A glutamate on a helix of the target, a bacterial DUF5615 domain-containing protein, sits among other acidic residues beside a patch of hydrophobic side chains. This is the site that a nanobody (VHH), the binder, is modelled to cover. All structures and shifts in binding described here are computed predictions rather than experimental observations.

Target sequence: MAIALYMDVHVPQAITDQLRRRGIDVLTAIEDSSAELTDEALLERASSLGRVLFTQDIRFKALAEDWQRQERPFAGLIFGHQLGGTLGQFVKDLELIALASESEEWLNVVDYLPF

Starting nanobody: QVQLQESGGGLVQPGGSLRLSCAASGFTFDYALMGWVRQAPGEGREWVSAIIGIEDDTYYADSVKGRFTIARDNVKNTLYLLMDSLKSDDTAVYYCARYIVHGRLSVENVRYWGQGTQVTVSS

Folding the sequences together gives this model.
């Protein structure tokens, strides 16, 4: 099954728009009325919806890694440093993740883009 | 349930050619990160080749680049490895592999393994 994504508040809208044009199921924190939640609450919210979270915030990645050490469950987090790739490369990599992954592959996983 | 079944191995002389096949089922094949890994006698497993995405981007280990070609048929859900100019160093068990999407192309990141098919290159 293609997986669904959850976009952090500050992720550029162009990424979300391009993923949707490619048929990927994307929800943003703004659309979910969750823009004011802490990173911890956002990770919990995305996980409750069964969505893998995408962020460009290194501190959010560190939070998820701490959850891994605590064995606290979450649905997965993808980190893409904004200086680490072009917007188009992030869209390509996120599309691949969404189409080629199974949800179970991302349970309690933290990874980074670009590939 | 996921199944990967290799075929096409055998005995071949140096300079010869073989085509390996891997029949896949139990997962969405078209976009999967698929590849081949080999294990020579008494050695660890070595990454050989991978194919990824809708555009079928291909990758090869330096030891096989220019001699091996990976391809797939999304209608038959079948992965191929076309091996030309075979050398004795290519003697190994060849495994079809489906990699986890996150991480790197390495043996540690294989999610599903096939059973393996033996390739022997000897005069």
């Amino acid at each position: 099954m293609a997986i669904a994504l959850y976009m952090d508040v500050h992720v550029p809208q162009a990424i979300t728009d391009q993923l949707r044009r490619r048929g990927i199921d994307v929800l943003t924190a703004i659309e979910d009325s969750s823009a004011e939640l802490t990173d911890e609450a956002l990770l919990e919210r995305a996980s409750s919806l069964g969505r893998v979270l995408f962020t460009q915030d290194i501190r959010f990645k560190a939070l998820a890694e701490d959850w891994q050490r605590q064995e606290r469950p979450f649905a997965g987090l993808i980190f893409g440093h904004q200086l680490g790739g072009t917007l188009g490369q992030f869209v390509k990599d996120l599309e691949l993740i969404a189409l080629a992954s199974e949800s179970e592959e991302w349970l309690n996983v933290v990874d980074y883009l670009p590939f | 349930q996921v199944q990967l079944q290799e075929s096409g191995g055998g005995l071949v002389q140096p300079g010869g050619s073989l085509r390996l096949s891997c029949a896949a089922s139990g997962f969405t094949f078209d976009y999967a990160l698929m590849g081949w890994v080999r294990q020579a006698p008494g050695e660890g497993r070595e990454w050989v080749s991978a194919i990824i995405g809708i555009e079928d981007d291909t990758y090869y280990a330096d030891s096989v680049k220019g001699r091996f070609t990976i391809a797939r048929d999304n209608v038959k859900n079948t992965l191929y490895l076309l091996m030309d100019s075979l050398k004795s160093d290519d003697t190994a068990v060849y495994y079809c592999a489906r990699y986890i999407v996150h991480g790197r192309l390495s043996v540690e990141n294989v999610r599903y393994w096939g059973q393996g098919t033996q390739v022997t290159v000897s005069s």

Numbering runs sequentially along each chain, not by an antibody scheme. The glutamate is the target's E105, and in the starting design it forms a salt bridge with R98 in the binder's CDR3 loop. That loop supplies most of the interface, while the binder's Y31 in CDR1 and I52 in CDR2 rest against the target's L99 and L96, respectively.

## Variant 1: Y31W

Changing Y31 in CDR1 to tryptophan gives a higher predicted affinity than the starting design has. The tyrosine touches only the target's L99, whereas the tryptophan lies across E95, L96, L99 and A100 on the same helix. Its larger ring system probably buries more of this mostly hydrophobic surface. The variant becomes the running best.

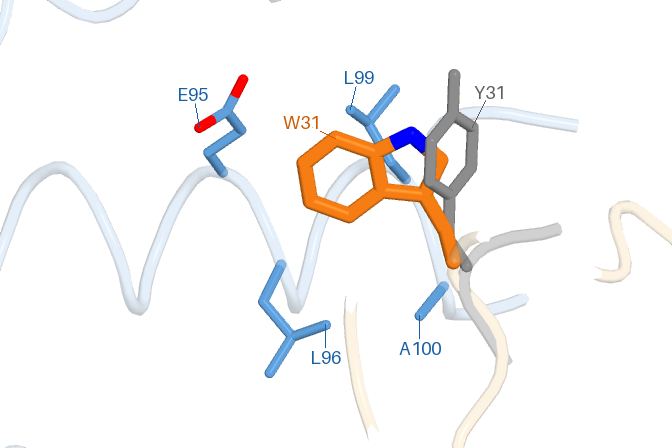
Y31W beside the target's E95, L96, L99 and A100, with the old side chain in gray, the new one in orange and target residues in blue. Only one of the repeated predictions is pictured each time, with dashes for its possible hydrogen bonds; the text follows the consensus of the predictions, so the two can differ.

## Variant 2: R104W

With R104W in CDR3, the nanobody is predicted to bind worse than the running best. The arginine donates a hydrogen bond to the target's Y112. The tryptophan variant cannot be placed reliably on the target, so it is only an inference that a rigid ring fails to replace a flexible polar group here. R104 stays.

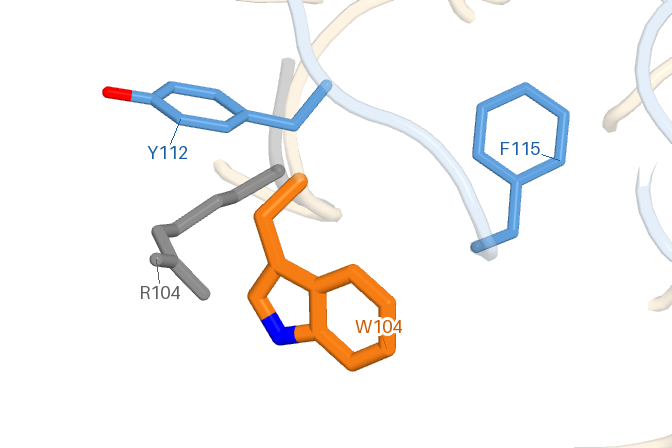
R104W with the target's Y112 and F115.

## Variant 3: W31P

Predicted affinity is lower after the CDR1 change W31P. Proline keeps the contact with the target's L99 but gives up E95, L96 and A100, and a new contact between the binder's H102 and the target's E105 does not compensate. Together with tyrosine, this suggests that broad coverage of the helix matters at position 31. W31 is retained.

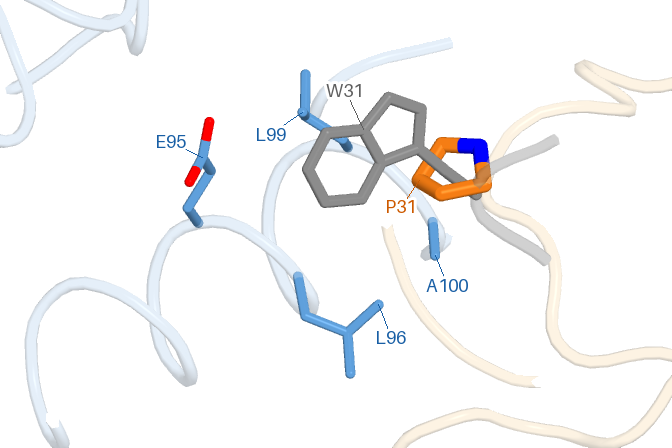
W31P next to the target's E95, L96, L99 and A100.

## Variant 4: I100L

The CDR3 change I100L leaves predicted affinity about the same. Both isomers lean against the target's E105, so this contact seems indifferent to where the side chain branches. The running best keeps I100.

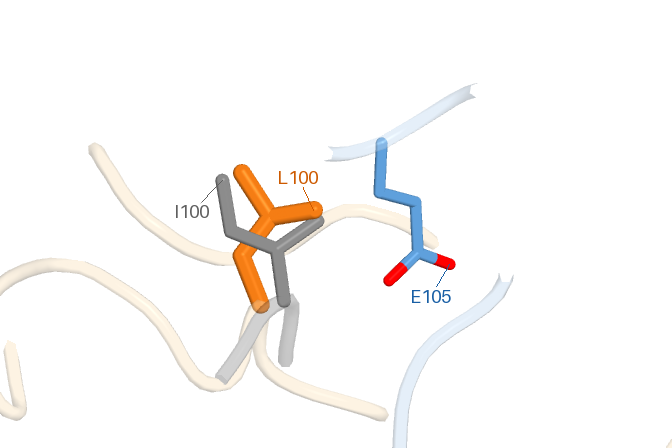
I100L and the target's E105.

## Variant 5: R111Y

Putting tyrosine in place of R111 in CDR3 makes predicted affinity far lower. The arginine forms salt bridges with the target's E102 and E105, which a neutral ring cannot do. No dependable bound arrangement emerges for the variant, but lost charge pairing is a plausible cause. The change is dropped.

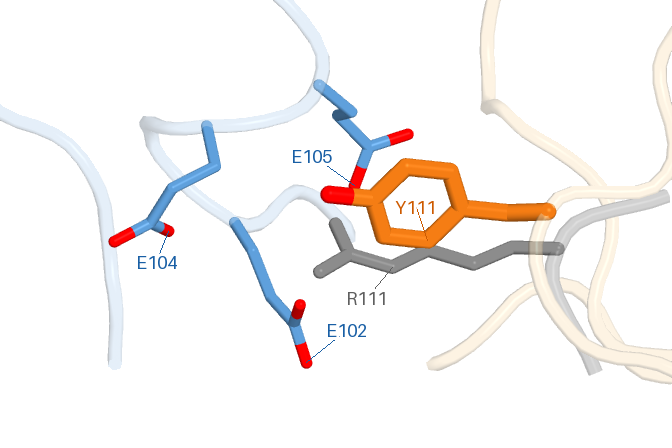
R111Y near the target's E102, E104 and E105.

## Variant 6: R98E

The variant carrying R98E in CDR3 is predicted to bind far worse. R98 pairs with the target's E105 and donates a hydrogen bond to the backbone of the target's A100. Glutamate can fill neither role and would bring negative charge to an acidic surface, although the modelled complex is too uncertain to show any repulsion. R98 remains.

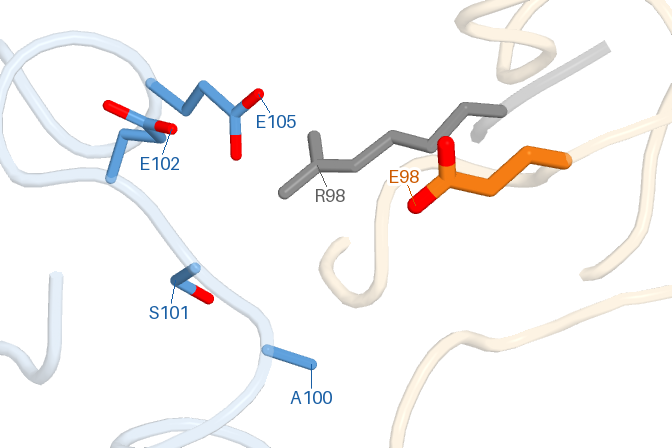
R98E with the target's A100, S101, E102 and E105.

## Variant 7: V101L

Lengthening V101 in CDR3 to leucine lowers predicted affinity. The valine nestles among the target's L96, I97, A100 and F115, while the leucine variant has no trustworthy placement. Since both side chains are hydrophobic, the likely issue is shape: a snug recess may lack room for an extra carbon. Valine is kept.

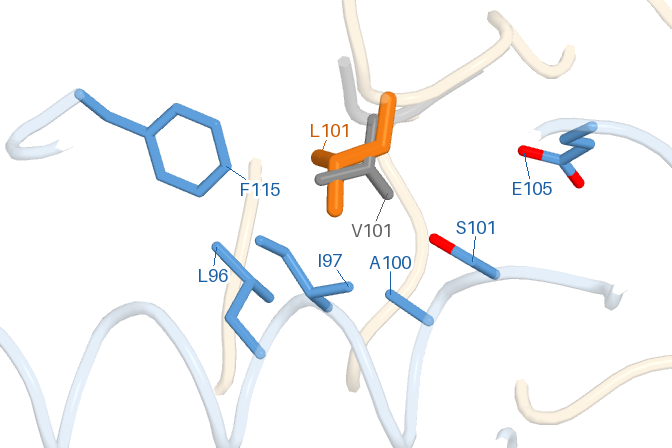
V101L among the target's L96, I97, A100, S101, E105 and F115.

## Variant 8: H102R

The nanobody is predicted to bind better with H102R in CDR3. Arginine preserves the histidine's hydrogen bond to the backbone of the target's E105 and its contact with V109, but no longer touches the target's W106 or D111. The binder's W31 also loses contact with the target's E95, L96 and A100.

These contacts do not explain the gain, though a positive group that keeps the backbone hydrogen bond may suit the acidic surroundings. R102 joins W31 in the running best.

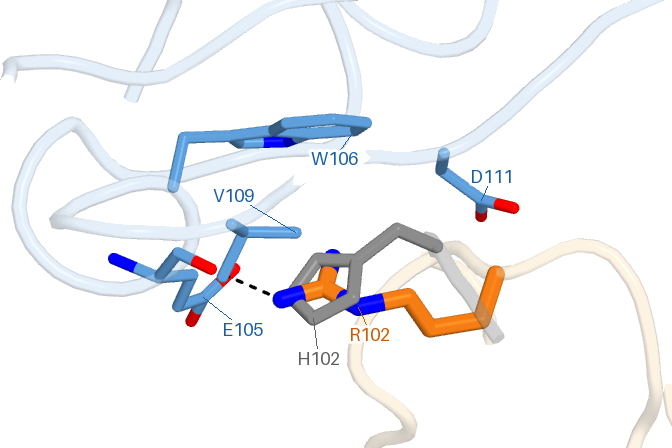
H102R alongside the target's E105, W106, V109 and D111.

## Variant 9: R111A

Trimming the binder's R111 to alanine results in lower predicted affinity. The salt bridges to the target's E102 and E105 disappear, and the methyl group only grazes E105. A small neutral residue and a large one both fall short here, which points to the value of arginine's charge and reach. R111 stays in place.

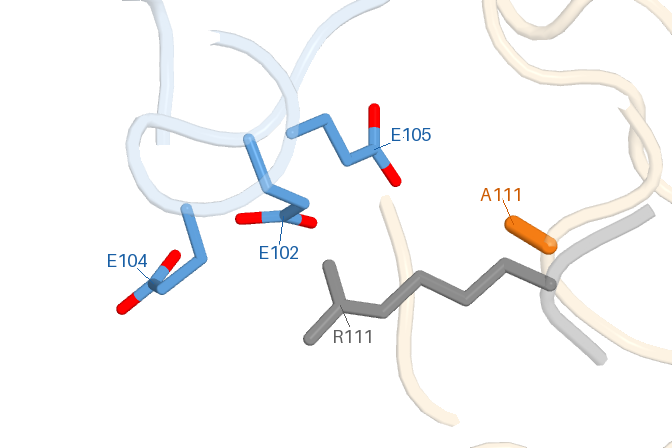
R111A with the target's E102, E104 and E105.

## Variant 10: R102I

Predicted affinity is far lower when the binder's R102 becomes isoleucine. A hydrocarbon side chain cannot reproduce arginine's hydrogen bond to the backbone of the target's E105, even if it could still touch V109. That reading rests on chemistry, because the variant's position on the target is unresolved. The running best is unchanged.

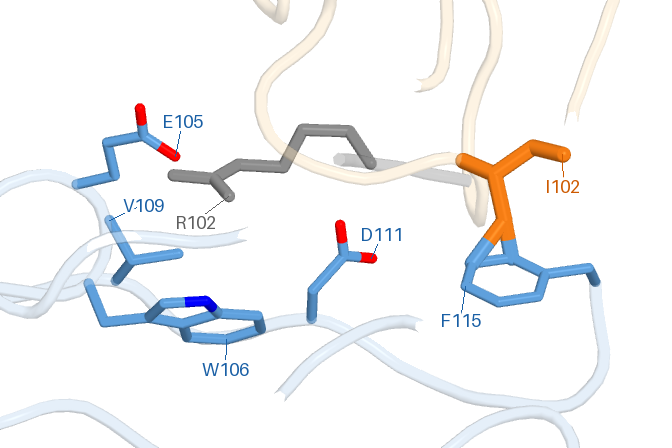
R102I near the target's E105, W106, V109, D111 and F115.

## Variant 11: R102V

With R102V at the same CDR3 position, the design is predicted to bind far worse. Again there is no reliable complex to inspect. Valine, like isoleucine, is nonpolar and branches close to the backbone, so it probably lacks both the reach and the donor group to engage the target's E105. Arginine is retained.

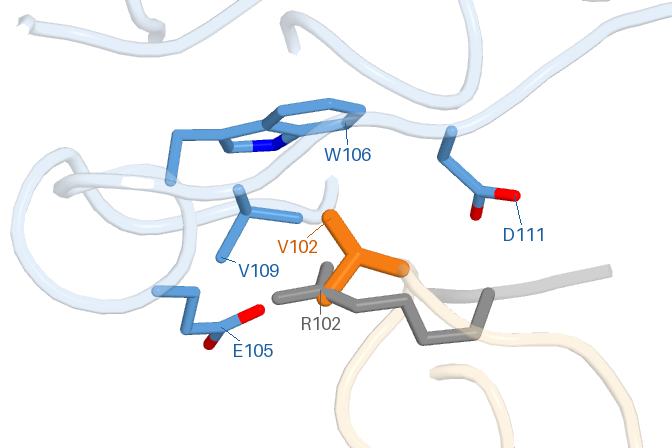
R102V beside the target's E105, W106, V109 and D111.

## Variant 12: Y99F

Removing a hydroxyl group in CDR3 through Y99F raises predicted affinity. Neither ring makes a lasting contact with the target. Elsewhere, the binder's W31 regains the target's E95 and L96, and the binder's R102 comes against the target's D111. The effect may therefore be indirect, perhaps through how the loops settle. F99 is carried forward with W31 and R102.

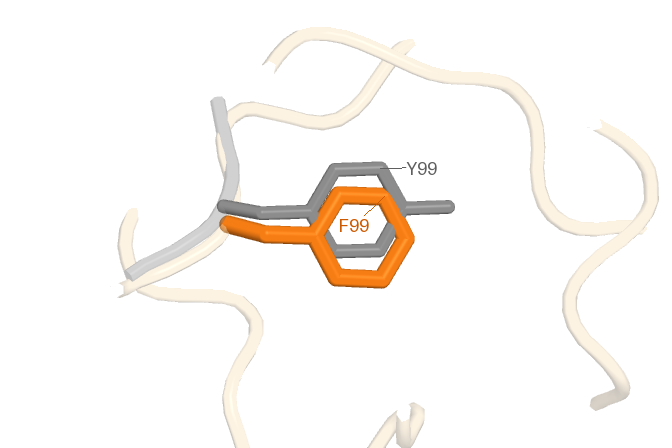
Y99F in the binder, with no target residue close enough to be drawn.

## Variant 13: R102Y

Exchanging the binder's R102 for tyrosine gives a much lower predicted affinity. The ring still lies against the target's V109 and D111, and the binder's W31 even adds a contact with the target's A100. What goes missing is the hydrogen bond to the backbone of the target's E105, suggesting that packing alone is insufficient at this position. The change is set aside.

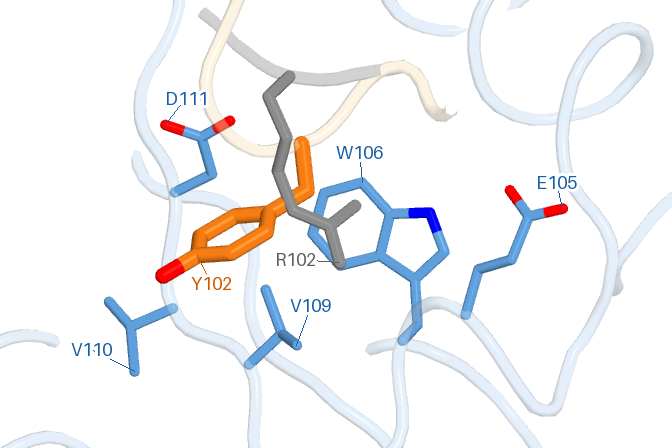
R102Y with the target's E105, W106, V109, V110 and D111.

## Variant 14: R98F

After the CDR3 change R98F, the nanobody is predicted to bind far worse. Phenylalanine offers neither a charge for the target's E105 nor a side-chain donor for the backbone of A100, and no convincing bound structure is found. Because a neutral residue fares badly, as glutamate does, the loss of arginine's own interactions is the likely common cause. R98 is kept.

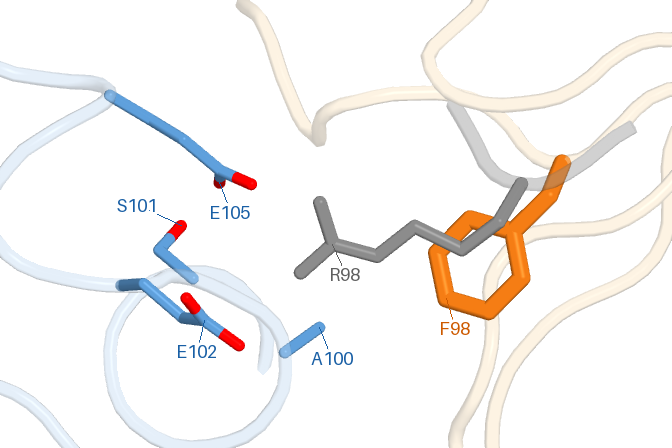
R98F next to the target's A100, S101, E102 and E105.

## Variant 15: G103K

Predicted affinity is higher with G103K in CDR3. Glycine contributes only a backbone hydrogen bond to the target's D111. Lysine keeps that bond, lays its side chain along the target's Y112 and F115, and adds a hydrogen bond to the backbone of P114. A long carbon chain with a polar tip appears well matched to aromatic rings beside an accessible backbone. K103 enters the running best.

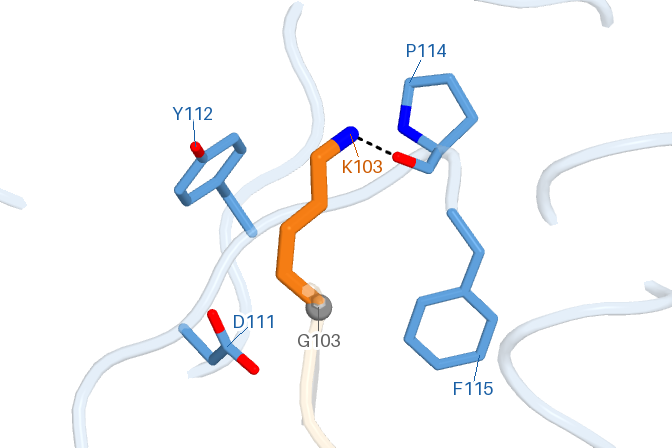
G103K with the target's D111, Y112, P114 and F115.

## Variant 16: K103Q

Swapping the binder's K103 for glutamine makes little difference to predicted affinity. Glutamine reproduces the hydrogen bonds to the target's D111 and P114 and the packing against its Y112 and F115. Length and hydrogen bonding thus seem to count for more than charge here. Lysine stays in the running best.

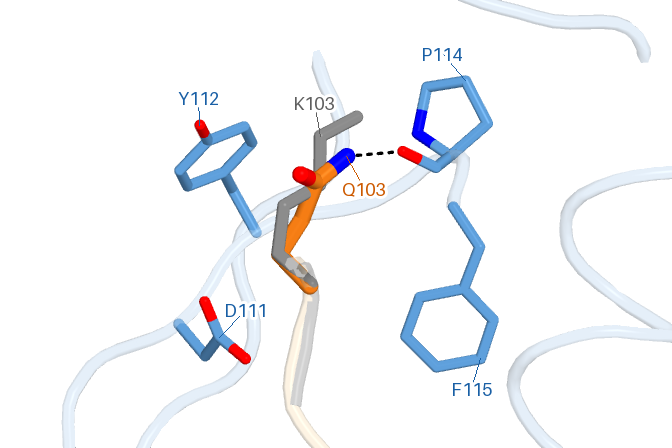
K103Q beside the target's D111, Y112, P114 and F115.

## Variant 17: Y112A

The variant with Y112A in the binder's CDR3 is predicted to bind worse. Tyrosine's hydrogen bond to the target's E102 is lost, and alanine makes no persistent contact. The binder's R98 also loses its links to the target's A100 and E105, and the binder's I52 parts from A100.

A new salt bridge from the binder's E55 to the target's K92, and packing of the binder's R111 against the target's E102, do not make up for this. The tyrosine may help to position its neighbours, and it is retained.

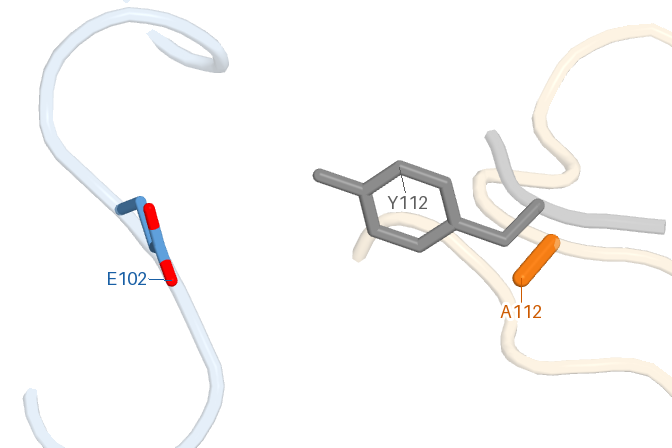
The binder's Y112A change with the target's E102.

## Variant 18: R102K

Replacing the binder's R102 with lysine leaves predicted affinity far lower. Lysine loses the hydrogen bond to the backbone of the target's E105 and merely brushes V109, D111 and F115, while the binder's I52 loses touch with the target's A100. Positive charge alone is apparently not enough. Of the residues tried here, only histidine and arginine show that backbone bond, and they fare best. R102 remains.

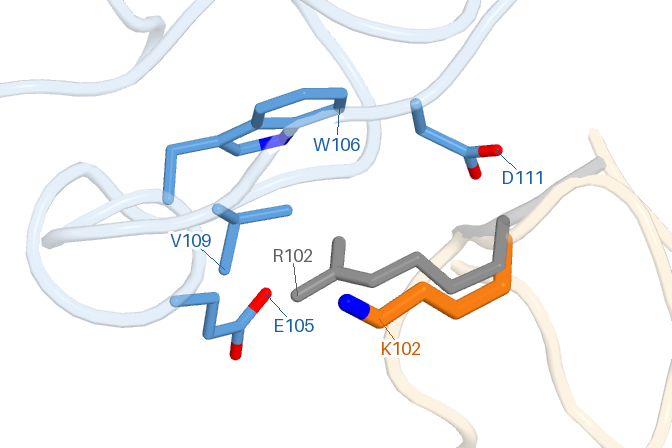
R102K near the target's E105, W106, V109 and D111.

## The overall best design

The best design combines Y31W, Y99F, H102R and G103K. It is predicted to bind far better than the starting nanobody, and its interface is modelled with confidence.

Final sequence: QVQLQESGGGLVQPGGSLRLSCAASGFTFDWALMGWVRQAPGEGREWVSAIIGIEDDTYYADSVKGRFTIARDNVKNTLYLLMDSLKSDDTAVYYCARFIVRKRLSVENVRYWGQGTQVTVSS

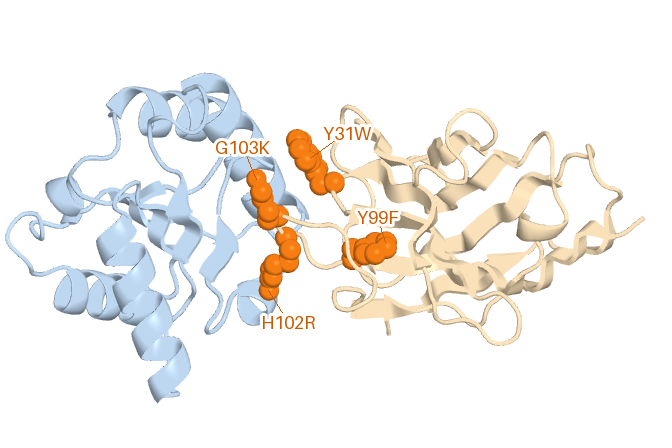
The whole final complex, with the target in pale blue, the binder in pale orange and the side chains that differ from the start as orange spheres.

## What this target wants from a binder

On the acidic side of the site, the predictions favor arginines at binder positions 98, 102 and 111. R98 pairs with the target's E105 and bonds to the backbone of A100, R102 bonds to the backbone of E105, and R111 bridges the target's E102, E104 and E105 in the final model. A tyrosine at binder position 112 adds a hydrogen bond to the target's E102.

On the hydrophobic side, they favor matching size to space: a broad tryptophan at binder position 31 over the target's L96 and L99, and a compact valine at binder position 101 against the target's A100 and F115. The binder's I52 adds packing and its D57 pairs with the target's K92, though neither is varied.

Elsewhere in CDR3, the predictions favor a long side chain with a polar tip at 103, either lysine or glutamine, and phenylalanine over tyrosine at 99. Position 100 accepts isoleucine or leucine. They argue against acidic or neutral replacements for the binder's R98, neutral ones for R111, and isoleucine, valine, tyrosine or even lysine at 102. Proline at 31, leucine at 101, tryptophan at 104 and alanine at 112 are also expected to weaken binding.